Design review of a nanobody against a BrnT family toxin

The target was a BrnT family toxin from Actinomycetes, or possibly one domain of it.

Target sequence: MDETYRFDDESYRHLGAAGVGWQSALDVLHARPRLRQHLGGVLRVAAADRDGRWLTVALVEEGDDGYLVVSARDLSDAERATVRRLIGEGGSA

The site was a face of β-strands carrying the target's nonpolar Val42, Ala58, Val60 and Val70. Its border included Arg44 and Arg73, Asp8 in a loop, and Glu10 and His14 in a helix.

Starting nanobody: QLQLVESGGGLVQAGGSMRLSCAASRNLLLYIVGWHRQAPGKQRELVAKIVRSIINYADSVKGRFTISRDNTKNTVYLQMNSLKVEDTAVYYCAALDLLDLDEYWGQGTQVTVSS

Co-folded model of the target and the binder:
Amino acid sequence: MDETYRFDDESYRHLGAAGVGWQSALDVLHARPRLRQHLGGVLRVAAADRDGRWLTVALVEEGDDGYLVVSARDLSDAERATVRRLIGEGGSA
Amino acid sequence: QLQLVESGGGLVQAGGSMRLSCAASRNLLLYIVGWHRQAPGKQRELVAKIVRSIINYADSVKGRFTISRDNTKNTVYLQMNSLKVEDTAVYYCAALDLLDLDEYWGQGTQVTVSS
Repeated sequence: MDETYRFDDESYRHLGAAGVGWQSALDVLHARPRLRQHLGGVLRVAAADRDGRWLTVALVEEGDDGYLVVSARDLSDAERATVRRLIGEGGSA
Repeated sequence: QLQLVESGGGLVQAGGSMRLSCAASRNLLLYIVGWHRQAPGKQRELVAKIVRSIINYADSVKGRFTISRDNTKNTVYLQMNSLKVEDTAVYYCAALDLLDLDEYWGQGTQVTVSS
């Protein structure tokens, strides 16, 4: 747990508009295994939440190891298949 | 598909001020938006970027340039003060989609600072 994740009022609003709760976003951010993509000050994390919903969470750098949660969305069927293959086959709880 | 249109460039004397605008075809709430510039014979460089309340500037423009956003107009601005001849460049607006990582660029606007 080397990274810190921050939520602000806009985080909650954008997540709400996407139909994603903050707990689902946290589940994805803490999931192991997960797919992590870090590029140009953006961090994206893809995994399933506790209910088996496959999401990507977008974050932006805020300091050394801090990230601000911006939003999330459901993975497409193609994205879900790709992420599941890359992080291992399903069956983990 | 996001379209970006820059405006506001032109000729200005050193020490003067100018404001660039980047009008977007949709809201920019889930994008990193940045201003880049390219002087003749040089590589394109980031000048300023904004995402949410997080703002970053190149060292060469800190204290002189200000990036801002008007979400009701889907527009990002670059206020440039105390302009120097070395600020002469084509200025580009760019946006990075945070969820898909797609990158979009405007066509650029020329800024010429005369001594």

Residues are numbered sequentially along each chain, not by an antibody scheme. All structures and binding outcomes here were computed rather than measured. Each step mutated the best design so far, called the parent.

Step 1. The variant with Ile54→Val in CDR2 and Leu99→Phe in CDR3 was predicted to bind about as well as the parent. Phe99 reached the target's Thr56 and Ser71 but lost the backbone hydrogen bond to its Arg73, which also lost its salt bridge with binder Asp100. Val54 kept target Glu62 and added Val60. Gains and losses may have cancelled, and neither mutation was kept.

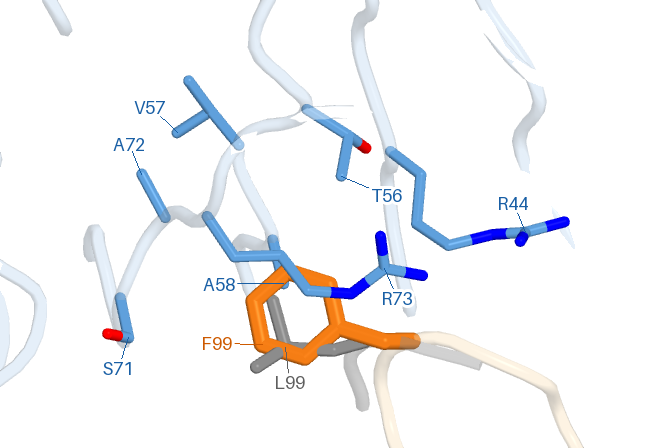
Leu99→Phe near target Arg44, Thr56, Ser71 and Arg73, with the old side chain gray, the new one orange and target residues blue. Throughout, dashed lines are the polar contacts of just the one model drawn; the discussion ignores those that don't recur across predictions.

Step 2. For Leu29→Asp in CDR1 with Asp100→Asn in CDR3, predicted binding improved on the parent. Asp29 still lay against target His14 and added a salt bridge to Arg13, which leucine could not make. Asn100 held target Arg73 by a hydrogen bond in place of a salt bridge. The new charge pair was a plausible benefit, but neither mutation was tested alone. Both were carried forward.

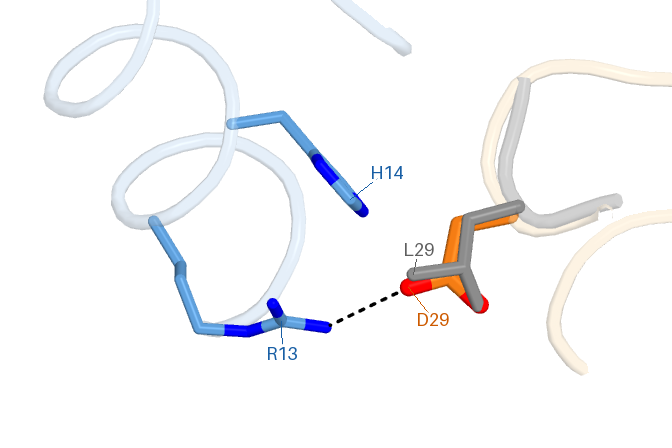
Leu29→Asp beside target Arg13 and His14.

Step 3. With Leu98→Val in CDR3, the binder was expected to outbind the parent. Valine kept target Val42 and Val70 and exchanged Val60 for Ala58. The binder's Leu96 and Leu101 settled against target Val42, although its Arg52 lost a hydrogen bond to the backbone of target Val69. The shorter side chain may have let the loop sit better on the nonpolar strands. Val98 was kept.

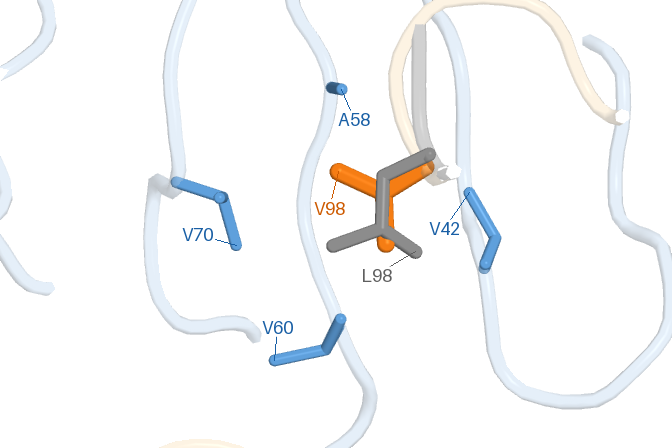
Leu98→Val among target Val42, Ala58, Val60 and Val70.

Step 4. Val98→Tyr, placed in the parent, shifted modelled binding sharply for the worse. Tyrosine met the same target residues as valine, but elsewhere binder Asp29, Ile32 and Arg52 came away from target His14, Val60 and Leu68, respectively. The large ring probably displaced the other loops, and Val98 stayed.

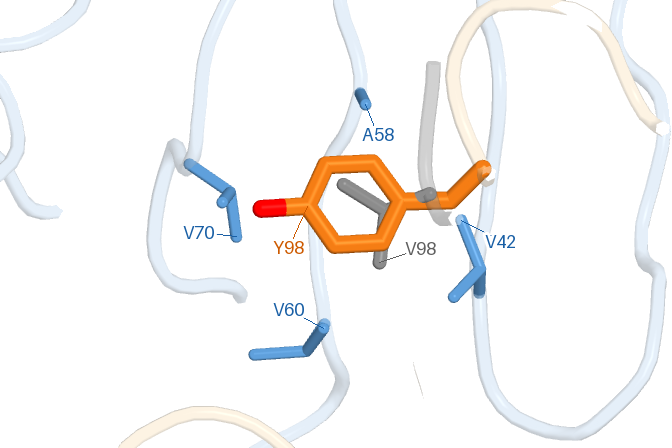
Val98→Tyr among target Val42, Ala58, Val60 and Val70.

Step 5. Once Leu30→His in CDR1 and Lys49→Thr in CDR2 were made, the predicted interaction was severely undermined. Leu30 had rested on target His14, and Lys49 had only grazed target Gly40 and Gly41. Neither replacement held a lasting contact, and binder Leu96 and Leu101 left target Val42. The damage could not be divided between the mutations, and both were dropped.

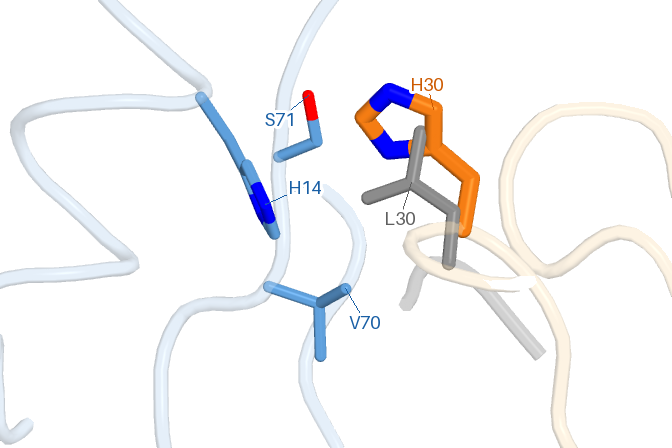
Leu30→His near target His14, Val70 and Ser71.

Step 6. Arg52→His in CDR2 left computed affinity roughly level. Arginine had formed salt bridges with target Asp8 and Glu10. Histidine instead hydrogen-bonded to that Asp8 and lay against target Glu10, Ser11, Leu68 and Val70, while binder Asp29 gained a hydrogen bond to target His14. These contacts apparently made up for the lost charge pairs. The parent retained Arg52.

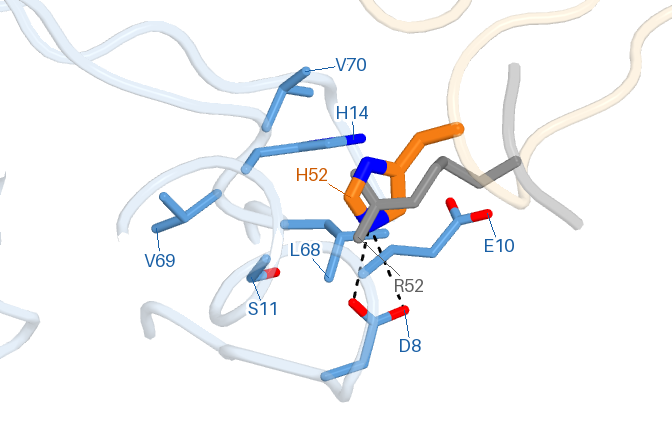
Arg52→His near target Asp8, Glu10, Ser11, Leu68 and Val70.

Step 7. The Ile54→Pro variant was a worse predicted binder than the parent. Isoleucine had leaned on target Glu62 and Leu68, whereas proline found no stable partner, and binder Arg52 lost its salt bridge to target Glu10. Proline restricts the backbone and may have reshaped CDR2. It was not kept.

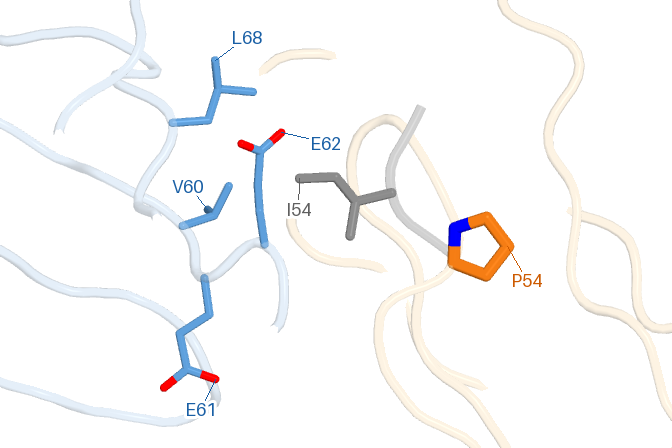
Ile54→Pro near target Val60, Glu62 and Leu68.

Step 8. For Leu30→Trp with Val51→Phe in CDR2, the prediction was much weaker binding. Trp30 kept target His14, Phe51 kept target Val60, and both reached target Val70. However, binder Asp29 lost its hold on target Arg13 and His14. Two large rings converging on one valine may have pushed CDR1 off the helix, though their separate effects were unknown. Both were discarded.

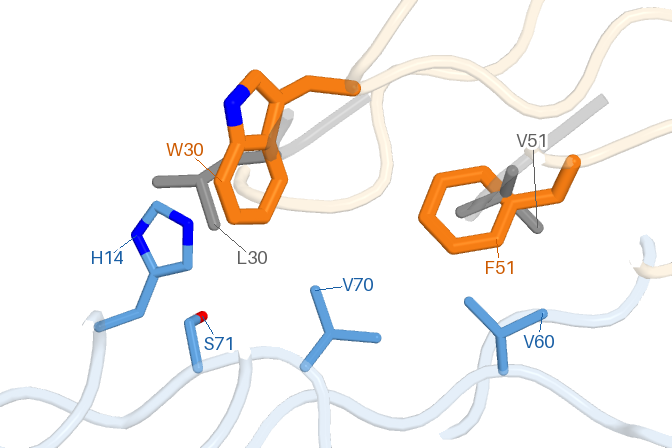
Leu30→Trp and Val51→Phe near target His14, Val60, Val70 and Ser71.

Step 9. With Lys49→Phe, the binder was expected to fall far short of the parent. Lysine's faint contact with target Gly40 and Gly41 disappeared, and nothing else changed at the interface. The contacts did not explain so large a loss. Lys49 stayed.

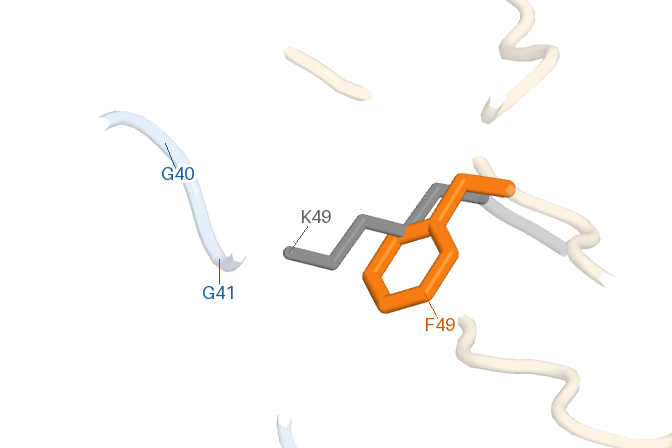
Lys49→Phe near target Gly40 and Gly41.

Step 10. Asp29→Glu and Leu99→Tyr, placed together in the parent, greatly reduced modelled binding. Glu29 reproduced aspartate's contacts, including the salt bridge to target Arg13 and the approach to the like-charged Glu10. Tyr99 added contact with target Ala58 and a hydrogen bond to the Ala72 backbone, but target Arg73 lost its hydrogen bonds with binder residues 99 and 100. Similar losses had been tolerated in step 1, so the cause remained uncertain. Neither mutation was kept.

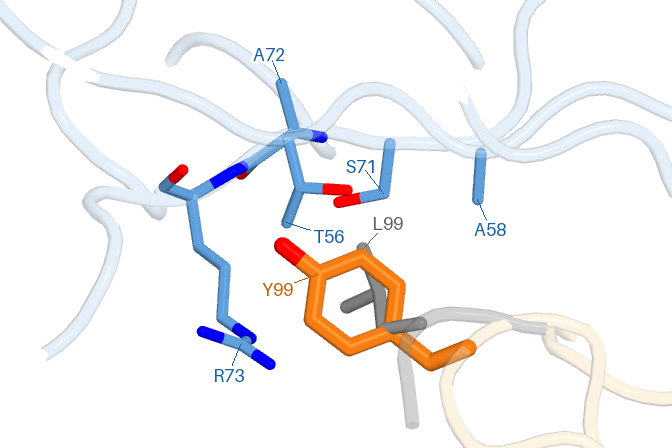
Leu99→Tyr near target Ala58, Ser71, Ala72 and Arg73.

Step 11. Once Leu99→Gln was made, the predicted interaction was far weaker. Leucine had covered target Ser71, Ala72 and Arg73 while its backbone hydrogen-bonded to Arg44 and Arg73. Glutamine offered only a hydrogen bond to target Ser71, and binder Asn100 let go of target Arg73. A polar amide seemed a poor substitute for the nonpolar surface that seated this loop. Leu99 stayed.

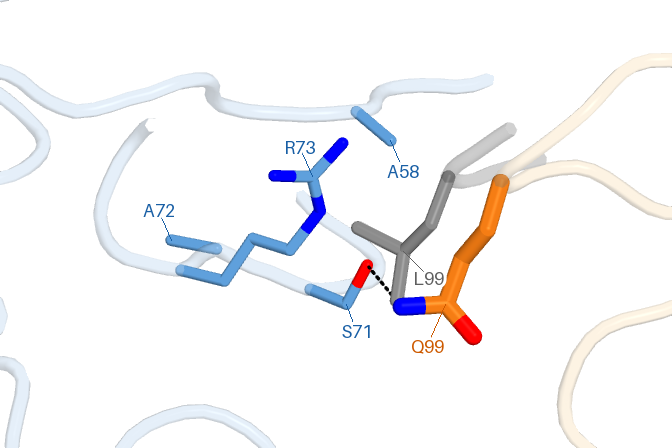
Leu99→Gln near target Ala58, Ser71, Ala72 and Arg73.

Step 12. Ile32→Val in CDR1 raised computed affinity. Isoleucine had pressed against target Gly41, Val42 and Val60, whereas valine only brushed the last two, and binder Leu96 gained contact with target Leu39. Trimming this side chain may have eased crowding and let CDR3 settle. Val32 was carried forward.

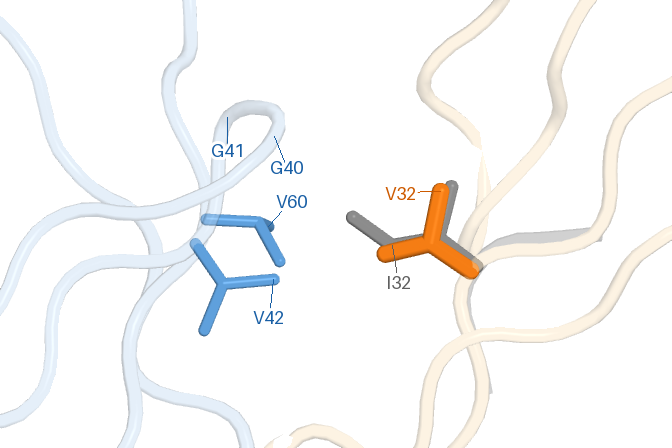
Ile32→Val near target Gly40, Gly41, Val42 and Val60.

Step 13. The Arg52→Tyr variant was predicted to be a far worse binder than the parent. Tyrosine gave up the salt bridges to target Asp8 and Glu10 and the hydrogen bonds to Ser11 and the Val69 backbone, bonding instead to target His14 and the Val70 backbone. Histidine had managed without salt bridges, so losing the polar link to target Asp8, or fitting a larger ring, was the likelier problem. Arg52 stayed.

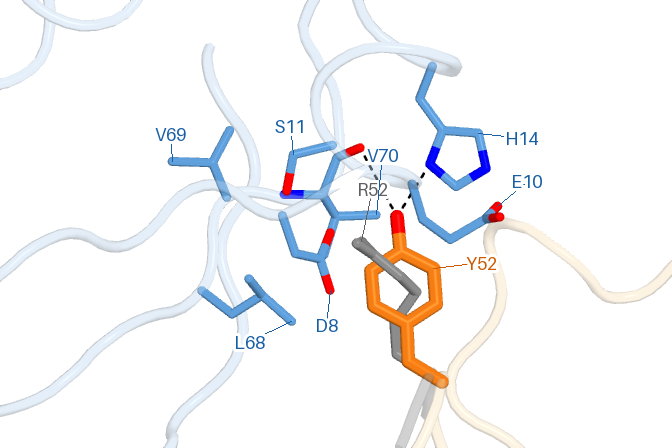
Arg52→Tyr near target Asp8, Glu10, His14, Val69 and Val70.

Step 14. For Leu99→Gln, now in the parent carrying Val32, predicted binding was again greatly weakened. The backbone hydrogen bond to target Arg44 survived this time, but the contacts with target Ser71, Ala72 and Arg73 went, as did binder Asn100's hydrogen bond. The repeat supported a need for nonpolar packing here, and Leu99 was retained.

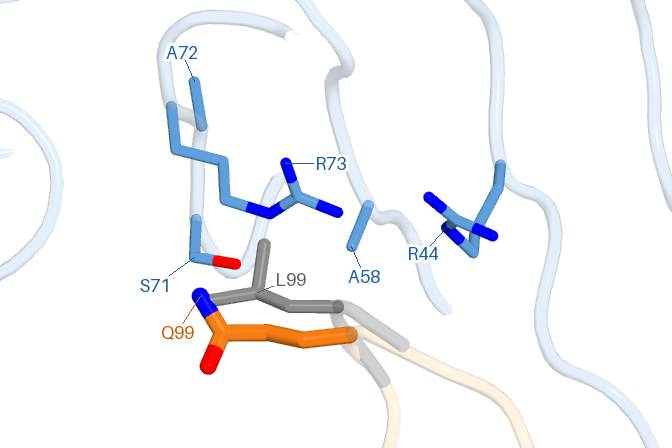
Leu99→Gln near target Arg44, Ser71, Ala72 and Arg73.

Step 15. With Asp102→Gln in CDR3, the binder was expected to track the parent closely. Neither side chain made lasting contact with the target, which probably explained why removing the charge mattered little. The mutation was not kept.

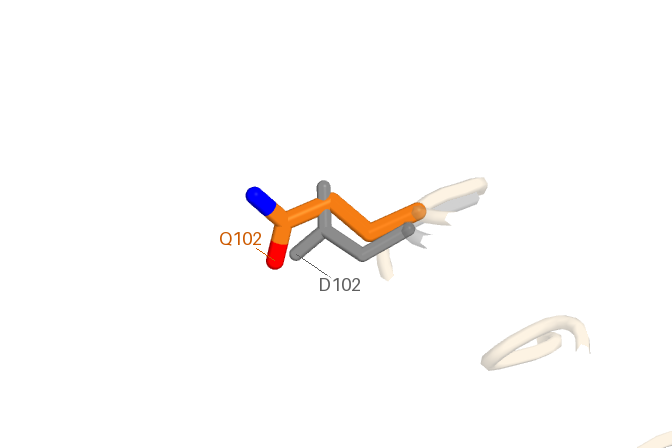
Asp102→Gln, with no target residue close enough to be drawn.

Step 16. Lys49→Val, placed in the parent, shifted modelled binding unfavorably. Like phenylalanine, valine lost the light touch on target Gly40 and Gly41 without altering other contacts. Lysine may have contributed through its charge or by supporting the binder's own structure, but the contacts left this open. Lys49 stayed.

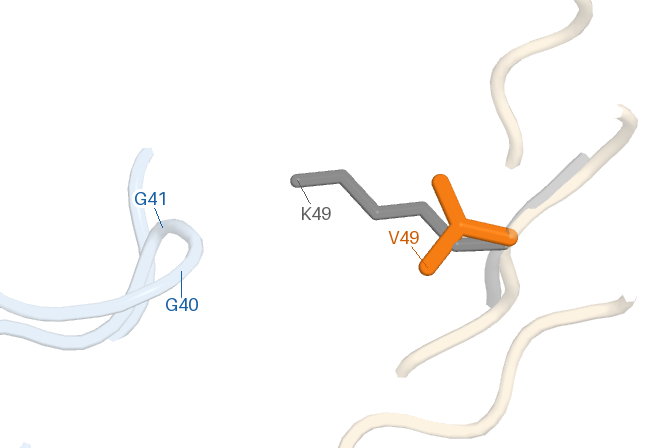
Lys49→Val near target Gly40 and Gly41.

The best design came from step 12 and carried Leu29→Asp, Ile32→Val, Leu98→Val and Asp100→Asn. It was predicted to bind far better than the starting nanobody, with a confidently modelled interface.

Final nanobody: QLQLVESGGGLVQAGGSMRLSCAASRNLDLYVVGWHRQAPGKQRELVAKIVRSIINYADSVKGRFTISRDNTKNTVYLQMNSLKVEDTAVYYCAALDVLNLDEYWGQGTQVTVSS

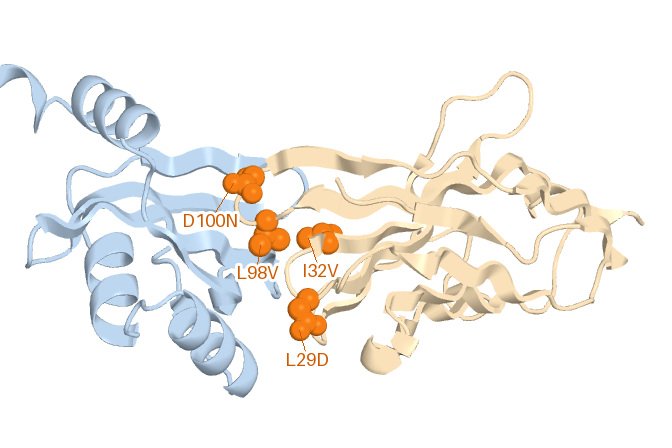
The whole final complex, with the target pale blue, the binder pale orange and the side chains that differ from the start as orange spheres.

The predictions favored a binder that covered the target's strands with aliphatic CDR3 side chains: Leu96, Val98, Leu99 and Leu101. Compact valine was preferred at binder positions 32 and 98, while Leu30, Val51 and Ile54 supplied further nonpolar contact. At the rim, they favored polar partners: binder Asp29 for target Arg13 and binder Asn100 for target Arg73, adopted only as a pair, and arginine or histidine at binder position 52 for target Asp8. They disfavored tyrosine at binder positions 52 and 98, glutamine at 99, proline at 54, large rings at 30 and 51 together, and the pairing of Glu29 with Tyr99. Every variant lacking the binder's Lys49 also fared worse, so the predictions favored keeping it despite its slight contact.